Mutating a nanobody against a Pasteurellaceae plasmid stabilization protein

The target is a plasmid stabilization protein from Pasteurellaceae, possibly a single domain of it: MPNWIITRPAQNNLREIMTSVSYYTGYVNSGIKLYNDLTEYFDKLAFMPLGLGTDIGDGKRQAFCRGYRIIYKIIDGNVYILTIIHSSRLYPDP

The starting nanobody, numbered sequentially along its chain, is: QVQLQESGGGLVQPGGSLRLSCAASGTGANLFLAGWYRQAPGKERELVASILGDDLTLYAESVEGRFTISRDNVKNTLYLQMNSLKPEDTAMYYCRDATVGSWGQGTQVTVSS

This is the structural model for those sequences.
């Protein structure tokens, strides 16, 4: 089965997102549901990497889940998650 | 590639405790983003607890206050301390390394009198 790899910058993005959600919700199920939804979406991306995102040039693709923009690329059939940012944020970041 | 080995499951009476372990090995294994899931017969696998980086933990409402997730960075091992166990906690418990989406093989927890 194809798989996904989350790069170090994207790992930090995810931690920052979850820290913010946990602060506002304080352990409530909404934070864990968001985390679960995002990782489940990464599973779907690995299964359908060309069907779920759109090409944005330079070998990169973007997809959206729960209001977050996920920037990824495909290398040898594996999905590399490069960046996770709120969809209202600029990309690429100046 | 990351390899995950769960242990610590078993049969326990209601109200009892168990501590699950998940040893991670392989190049790049560090459990920076990791968690425990469980799957009871006939049900979907559900997220039980996650640890994200050094200081953030998340718990499913059904286990909050009874289960504690922790990580030993030196041993590269993830733990789940399960207290006040109930029959509804009966399930196969799986460790997941969320940096690469890897799953362990699972360890069975059975809470029964």
């Amino acid at each position: 089965m194809p798989n996904w790899i989350i790069t170090r910058p994207a790992q930090n993005n995810l931690r920052e997102i979850m820290t913010s959600v946990s602060y506002y919700t304080g352990y409530v199920n909404s934070g864990i549901k968001l985390y679960n939804d995002l990782t489940e979406y990464f599973d779907k991306l690995a299964f359908m990497p060309l069907g779920l995102g759109t090409d944005i040039g330079d070998g990169k693709r973007q997809a959206f889940c729960r209001g977050y923009r996920i920037i990824y690329k495909i290398i040898d059939g594996n999905v590399y998650i490069l960046t996770i940012i709120h969809s209202s944020r600029l990309y690429p970041d100046p | 590639q990351v390899q995950l080995q769960e242990s610590g499951g078993g049969l326990v009476q209601p109200g009892g405790s168990l501590r699950l372990s998940c040893a991670a090995s392989g190049t790049g294994a560090n459990l920076f983003l990791a968690g425990w899931y469980r799957q009871a017969p006939g049900k979907e696998r559900e997220l039980v607890a996650s640890i994200l980086g050094d200081d953030l933990t998340l718990y499913a409402e059904s286990v909050e206050g009874r289960f504690t997730i922790s990580r030993d960075n030196v041993k590269n091992t993830l733990y789940l301390q399960m207290n006040s166990l109930k029959p509804e906690d009966t399930a196969m418990y799986y460790c997941r390394d969320a940096t690469v989406g890897s799953w362990g093989q699972g360890t069975q927890v059975t809470v029964s009198s």

All structures and changes in binding described here are computed, not measured.

D54Y with L58V, both in CDR2, leaves the nanobody a far weaker binder in prediction. The binder's D54 has no steady partner, whereas its L58 rests against target I32. The shorter valine may fail to reach that hydrophobic neighbour, but the variant cannot be docked reliably, and neither mutation can be singled out.

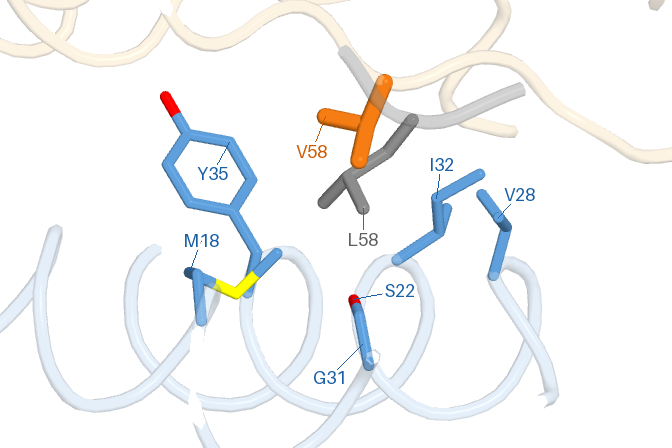
L58V near target V28, I32 and Y35, with the old side chain in gray, the new one in orange and target residues in blue. Only one of the repeated predictions is pictured each time, with dashes for its possible hydrogen bonds; the description keeps to bonds found in a majority of the models.

Consider L56Y with L58M, again in CDR2. Relative to the incumbent, the best design so far, predicted affinity is lowered. The tyrosine keeps the leucine's contact with target M18, adds T19 and hydrogen-bonds to S22, while the methionine spans target I32 and Y35. Binder S50, however, loses its packing on target Y35. Added contacts need not mean a better fit.

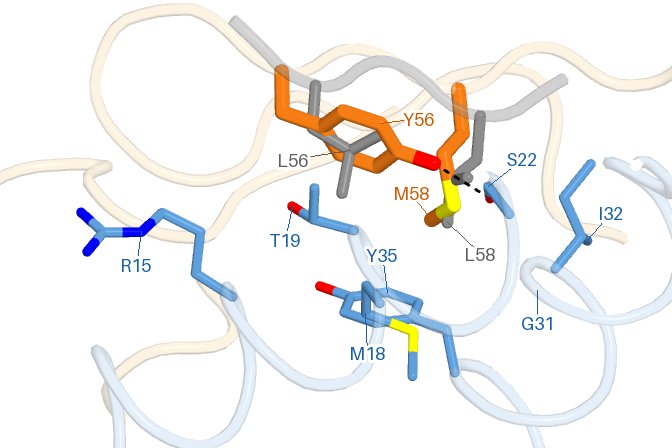
L56Y and L58M beside target M18, T19, S22, I32 and Y35.

Against the incumbent, the CDR2 variant carrying S50D and D54R loses on computed affinity. Binder position 50 trades packing on target Y35 for a salt bridge with target R15, and the new arginine only grazes Y35. The nanobody adopts a different pose, so the charge pair may come at the expense of the original fit.

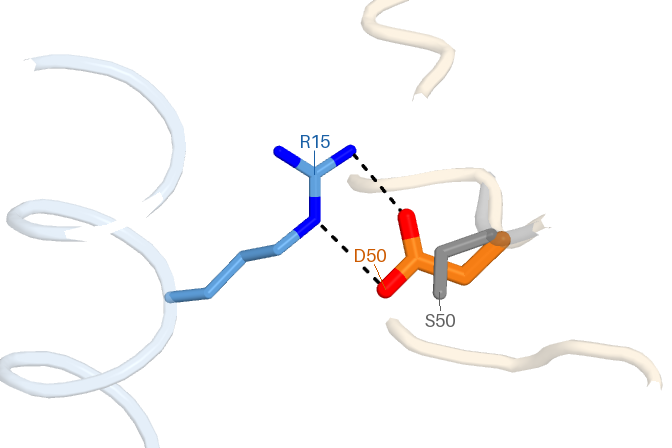
S50D and target R15, with the old binder superposed on the new pose.

Introducing L52V in CDR2 and G101R in CDR3 brings a predicted decline in binding. The valine retains target Y35 but exchanges M18 for L14 and R15. The arginine packs against target N3 and hydrogen-bonds to the backbone of P2. Binder F32 and L33 leave target Q11, with L33 moving to W4, L14 and Y35, and binder T99 loses its backbone hydrogen bond to target I6. These losses plausibly outweigh the gains.

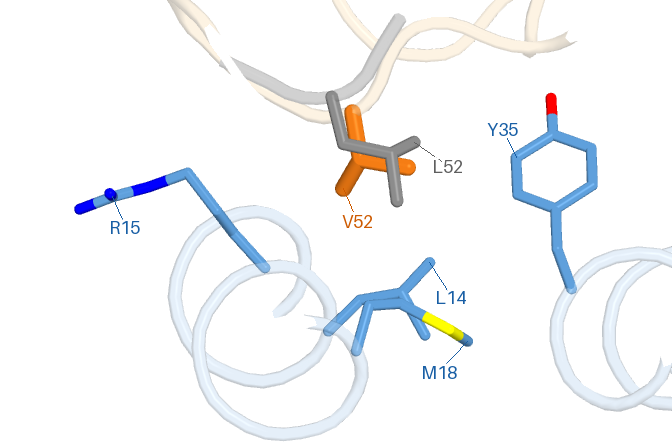
L52V among target L14, R15, M18 and Y35.

The variant with L58Y and G101Y shows much poorer modelled binding. Aromatic rings replace the binder leucine lying on target I32 and the glycine that skims target N3 and W4. Crowding at either site is conceivable, but no dependable pose is available to show it.

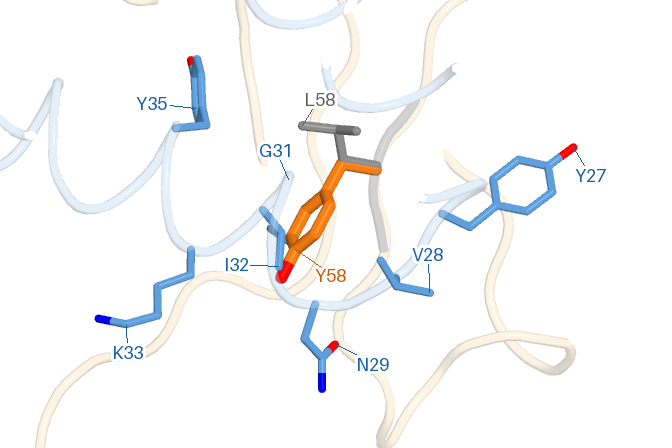
L58Y near target V28, I32 and Y35, with the variant superposed on the earlier design's pose.

D54Y with A98W is expected to make the nanobody a much weaker binder. In the incumbent, A98 of CDR3 lightly touches target W4, I6 and Y35, and tryptophan may be too large for that space. The placement of the variant is uncertain, however, and D54Y, shared with the first step, could also be responsible.

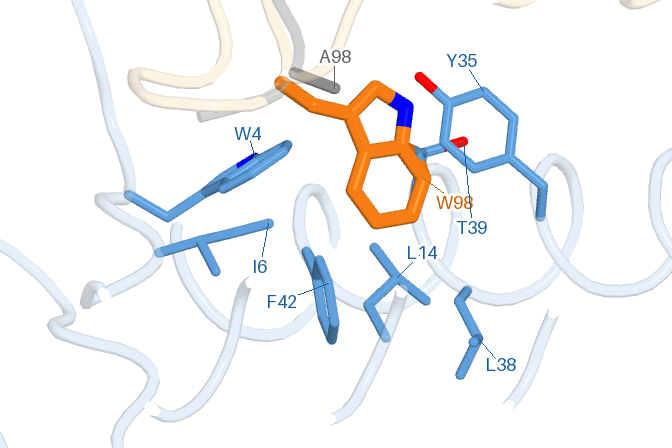
A98W among target W4, I6, Y35 and T39.

Consider next L56I with R96G. Predicted affinity falls far below the incumbent's, and no convincing complex emerges. Isoleucine reshapes the binder side chain lying on target M18, while glycine removes the CDR3 arginine that forms a salt bridge with target D43. Losing that charge pair is a likely cost, although it is not tested alone.

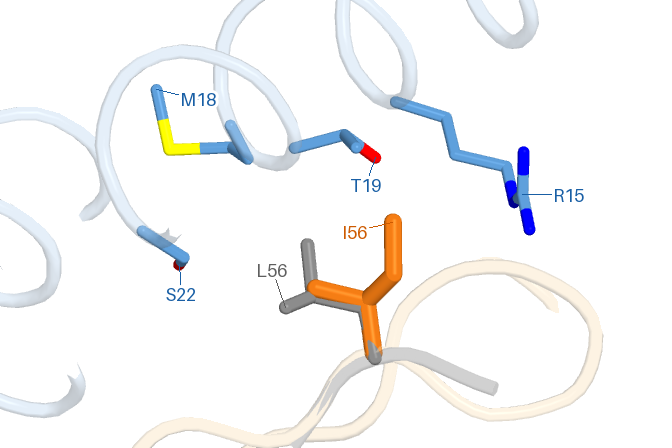
L56I near target R15, M18 and T19, with the variant overlaid on the earlier design's pose.

The variant combining N30S and L52I roughly ties with the incumbent on computed affinity. Binder position 30, in CDR1, has no lasting contact with either side chain. Isoleucine preserves the leucine's packing on target M18 and Y35 and adds R15, and binder L33 gains target L14. The salt bridge between binder D55 and target R15 disappears, which hints that it is dispensable. The incumbent is retained.

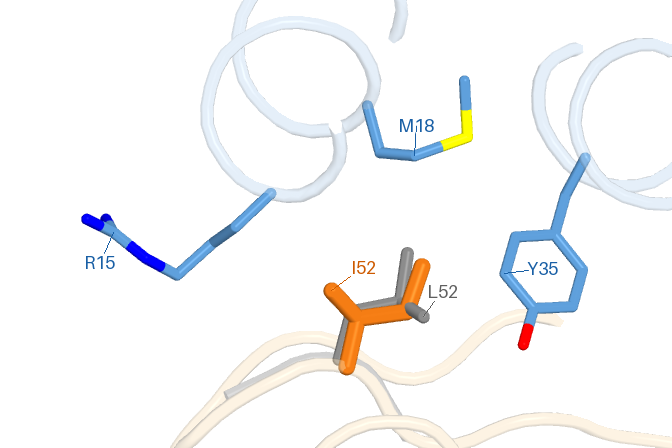
L52I beside target R15, M18 and Y35.

Introduce L52Q and D55S, and the prediction is a steep decline in binding. Glutamine still lies against target M18 and Y35, while serine gives up the salt bridge to target R15 and finds no other partner. Since the previous step tolerates the loss of that bridge, suspicion falls on placing a polar amide against a largely nonpolar surface.

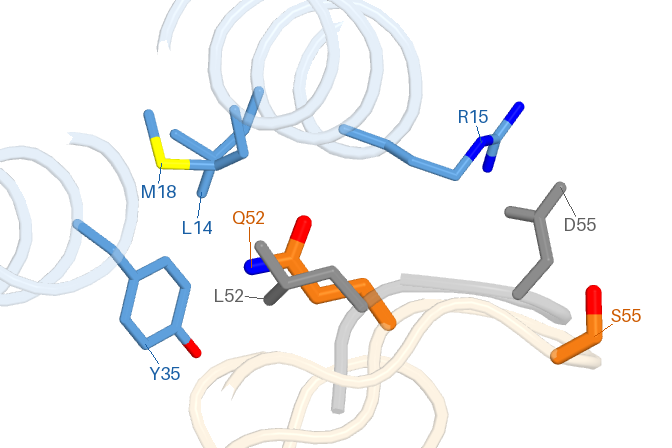
L52Q and D55S with target L14, R15, M18 and Y35.

The variant with L56F and L58P shows far poorer predicted binding. Phenylalanine leaves target M18 for S22 and V28, and proline touches V28 as well as I32. Binder L33 gains target L14 and binder G101 a backbone hydrogen bond to target W4, but binder F32 and S50 lose target Q11 and Y35 respectively. Proline, which restricts the backbone and cannot donate a hydrogen bond, may distort this stretch of CDR2.

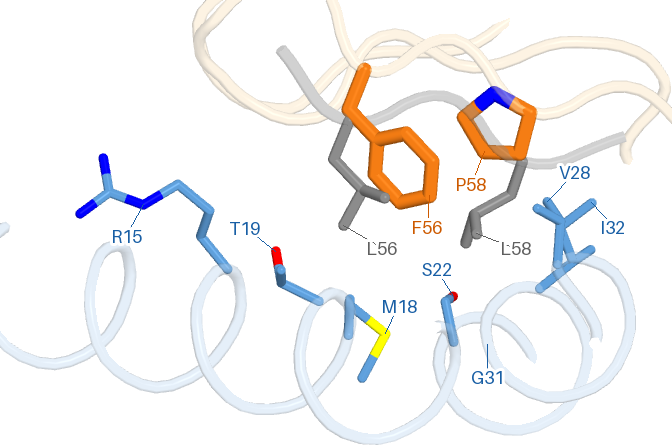
L56F and L58P near target M18, S22, V28 and I32.

A98R with V100W, both in CDR3, leaves a far weaker binder in the model. The incumbent's V100 packs on target I5 and makes a backbone hydrogen bond to N3, while its A98 lies near target W4, I6 and Y35. Large side chains could keep the loop away from this target strand, though the variant's pose is too uncertain to confirm it.

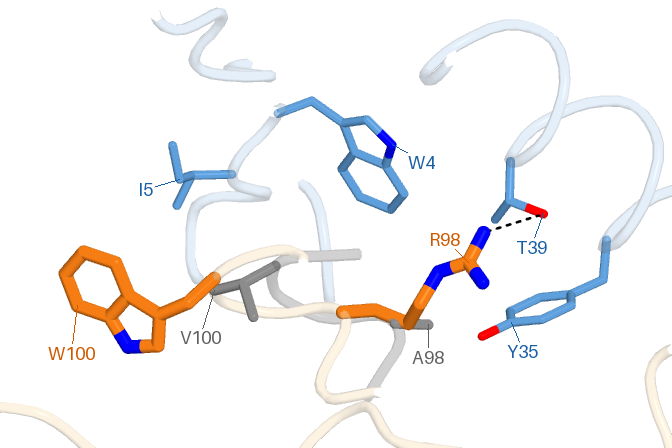
A98R and V100W near target W4, I5, Y35 and T39.

With L52R and D55S, expected affinity is greatly lowered relative to the incumbent, and the nanobody finds no well-defined position. Besides removing the salt bridge to target R15, the pair puts a positive charge where leucine covers target M18 and Y35, close to that same arginine. As with glutamine, a polar residue seems ill suited here, although both are tried only alongside D55S.

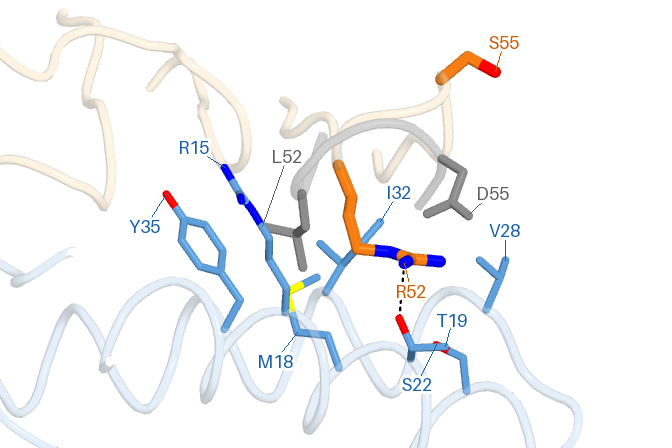
L52R and D55S near target R15, M18 and Y35.

Against the incumbent, the variant with D55Y and A98G is about level in predicted affinity. Tyrosine forfeits the salt bridge to target R15 without making a steady contact, and glycine brushes target W4, I6 and Y35 much as alanine does. Neither original side chain appears essential, unless the effects cancel. The incumbent stays.

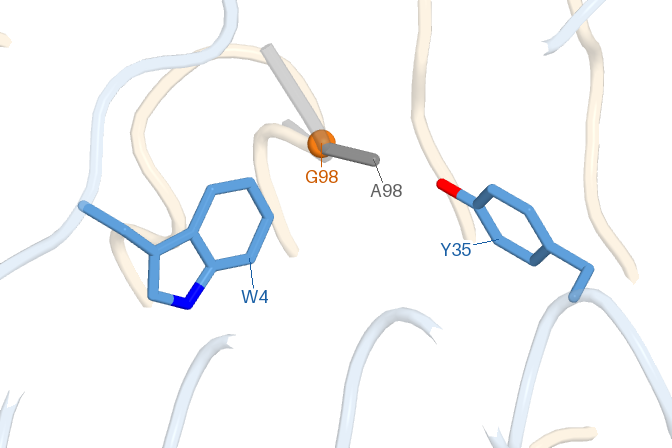
A98G beside target W4 and Y35.

Introducing V100Y and G101V produces a large computed decline in binding. Both mutations enlarge binder residues that lie along target N3, W4 and I5, and valine also takes away glycine's backbone freedom. With no trustworthy pose, poor accommodation beside the strand remains an inference, though one consistent with the earlier enlargements at these positions.

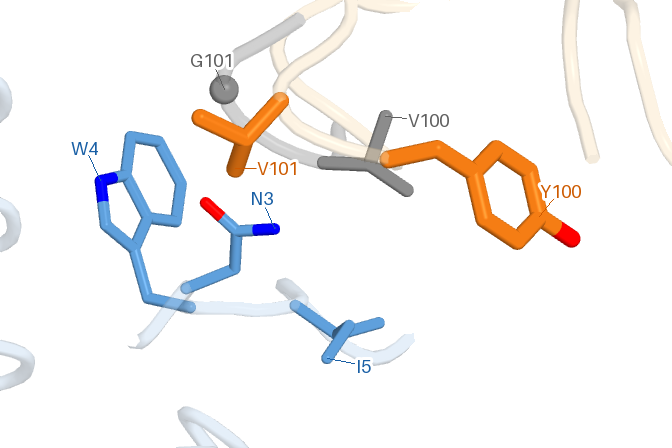
V100Y and G101V alongside target N3, W4 and I5.

The variant with L33M and V100T shows better predicted binding. In CDR1, leucine reaches only target Q11, whereas the longer, flexible methionine also lies against L14 and R15. Threonine, similar to valine in size, gives up the hydrogen bond to target N3 and only skims W4 and I5. Binder T99 gains packing on target I6, and binder F32 loses target Q11. Broader coverage of the helix may explain the gain, but the mutations are not separated. Both pass into the new incumbent.

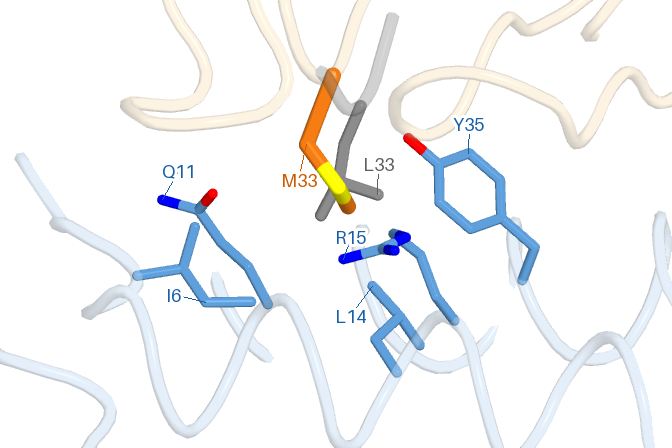
L33M among target I6, Q11, L14, R15 and Y35.

M33D with T99I leaves the nanobody a weaker binder than this incumbent, according to the prediction. Aspartate replaces the methionine's packing with a salt bridge to target R15, and both touches and hydrogen-bonds to target Y35. Isoleucine loses the threonine's backbone hydrogen bond and packing with target I6. The pose shifts: binder Y37 and S50 gain hydrogen bonds to target E40 and N36 respectively, while binder L47 leaves target I32 and Y35, and binder L52 leaves target M18. The new polar contacts apparently do not repay these losses.

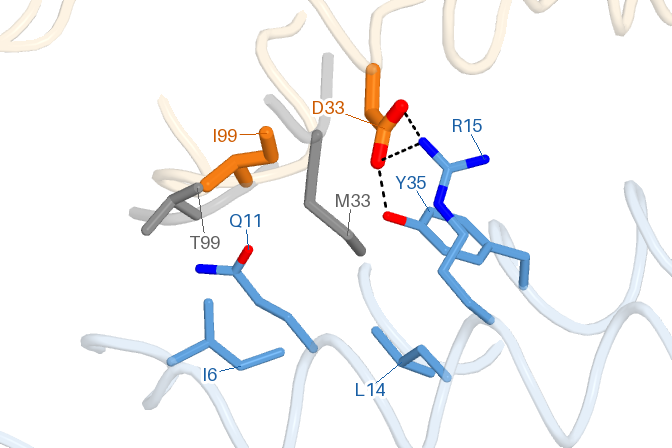
M33D and T99I near target I6, Q11, R15 and Y35.

Consider G53D with A98I. Relative to the incumbent, modelled affinity is raised. The CDR2 aspartate packs against target R15, which glycine only brushes; the charges are complementary, though no salt bridge is seen. Isoleucine, like alanine, makes only light contact with target W4, I6 and Y35, so the contacts do not reveal its contribution. Binder S50 gains a hydrogen bond to target Y35, binder L56 gains target R15, and binder L58 loses target I32. Both mutations are kept.

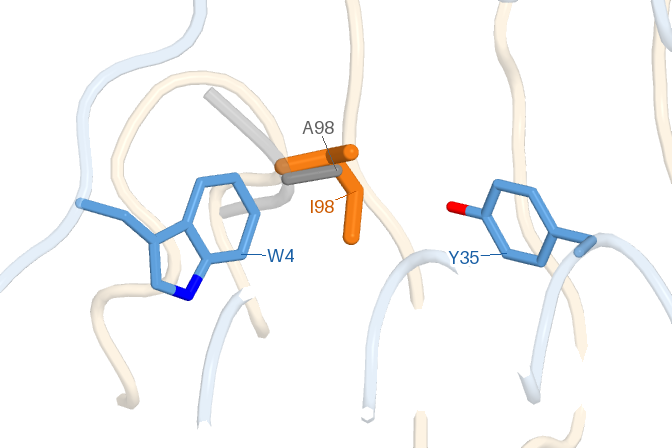
A98I beside target W4 and Y35.

The best design overall carries L33M, G53D, A98I and V100T. It has a confidently modelled interface and is predicted to bind far better than the starting nanobody: QVQLQESGGGLVQPGGSLRLSCAASGTGANLFMAGWYRQAPGKERELVASILDDDLTLYAESVEGRFTISRDNVKNTLYLQMNSLKPEDTAMYYCRDITTGSWGQGTQVTVSS

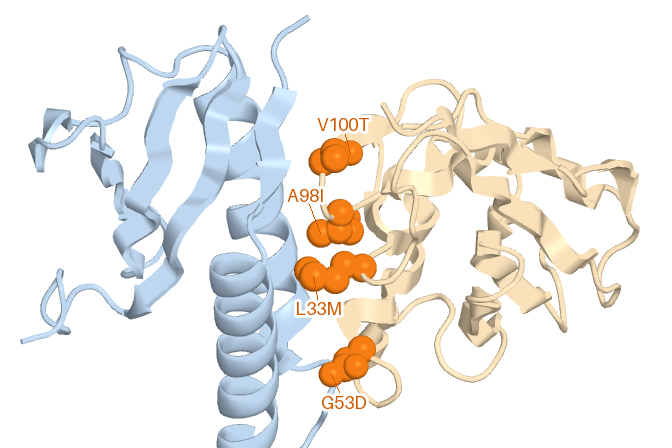
The whole final complex, with the target in pale blue, the binder in pale orange and side chains that differ from the start as orange spheres.

On the target's helices, the predictions favor mostly aliphatic packing. Methionine at binder position 33 covers target Q11 and R15. Leucine at 52, where isoleucine seems tolerated, covers target M18 and Y35, and here also makes a backbone hydrogen bond to R15. Binder L47 lies on target I32, Y35 and N36, L56 on R15, and L58 on Y35. Among polar residues, the predictions favor binder S50 hydrogen-bonded to target Y35, D53 against target R15, and R96 paired with target D43. Binder T99 holds the target strand through backbone bonding and packing with I6, while the backbone of binder Y59 and the framework residue E64 hydrogen-bond to target N29.

Since every mutation is tested in a pair, the cautions are provisional. The predictions disfavor polar or charged residues at binder position 52, tryptophan or arginine at 98, aromatics at 100, and the replacements tried for L56, L58, R96 and G101. They also give no reason to pursue a salt bridge to target R15 at the cost of the surrounding packing and the overall pose.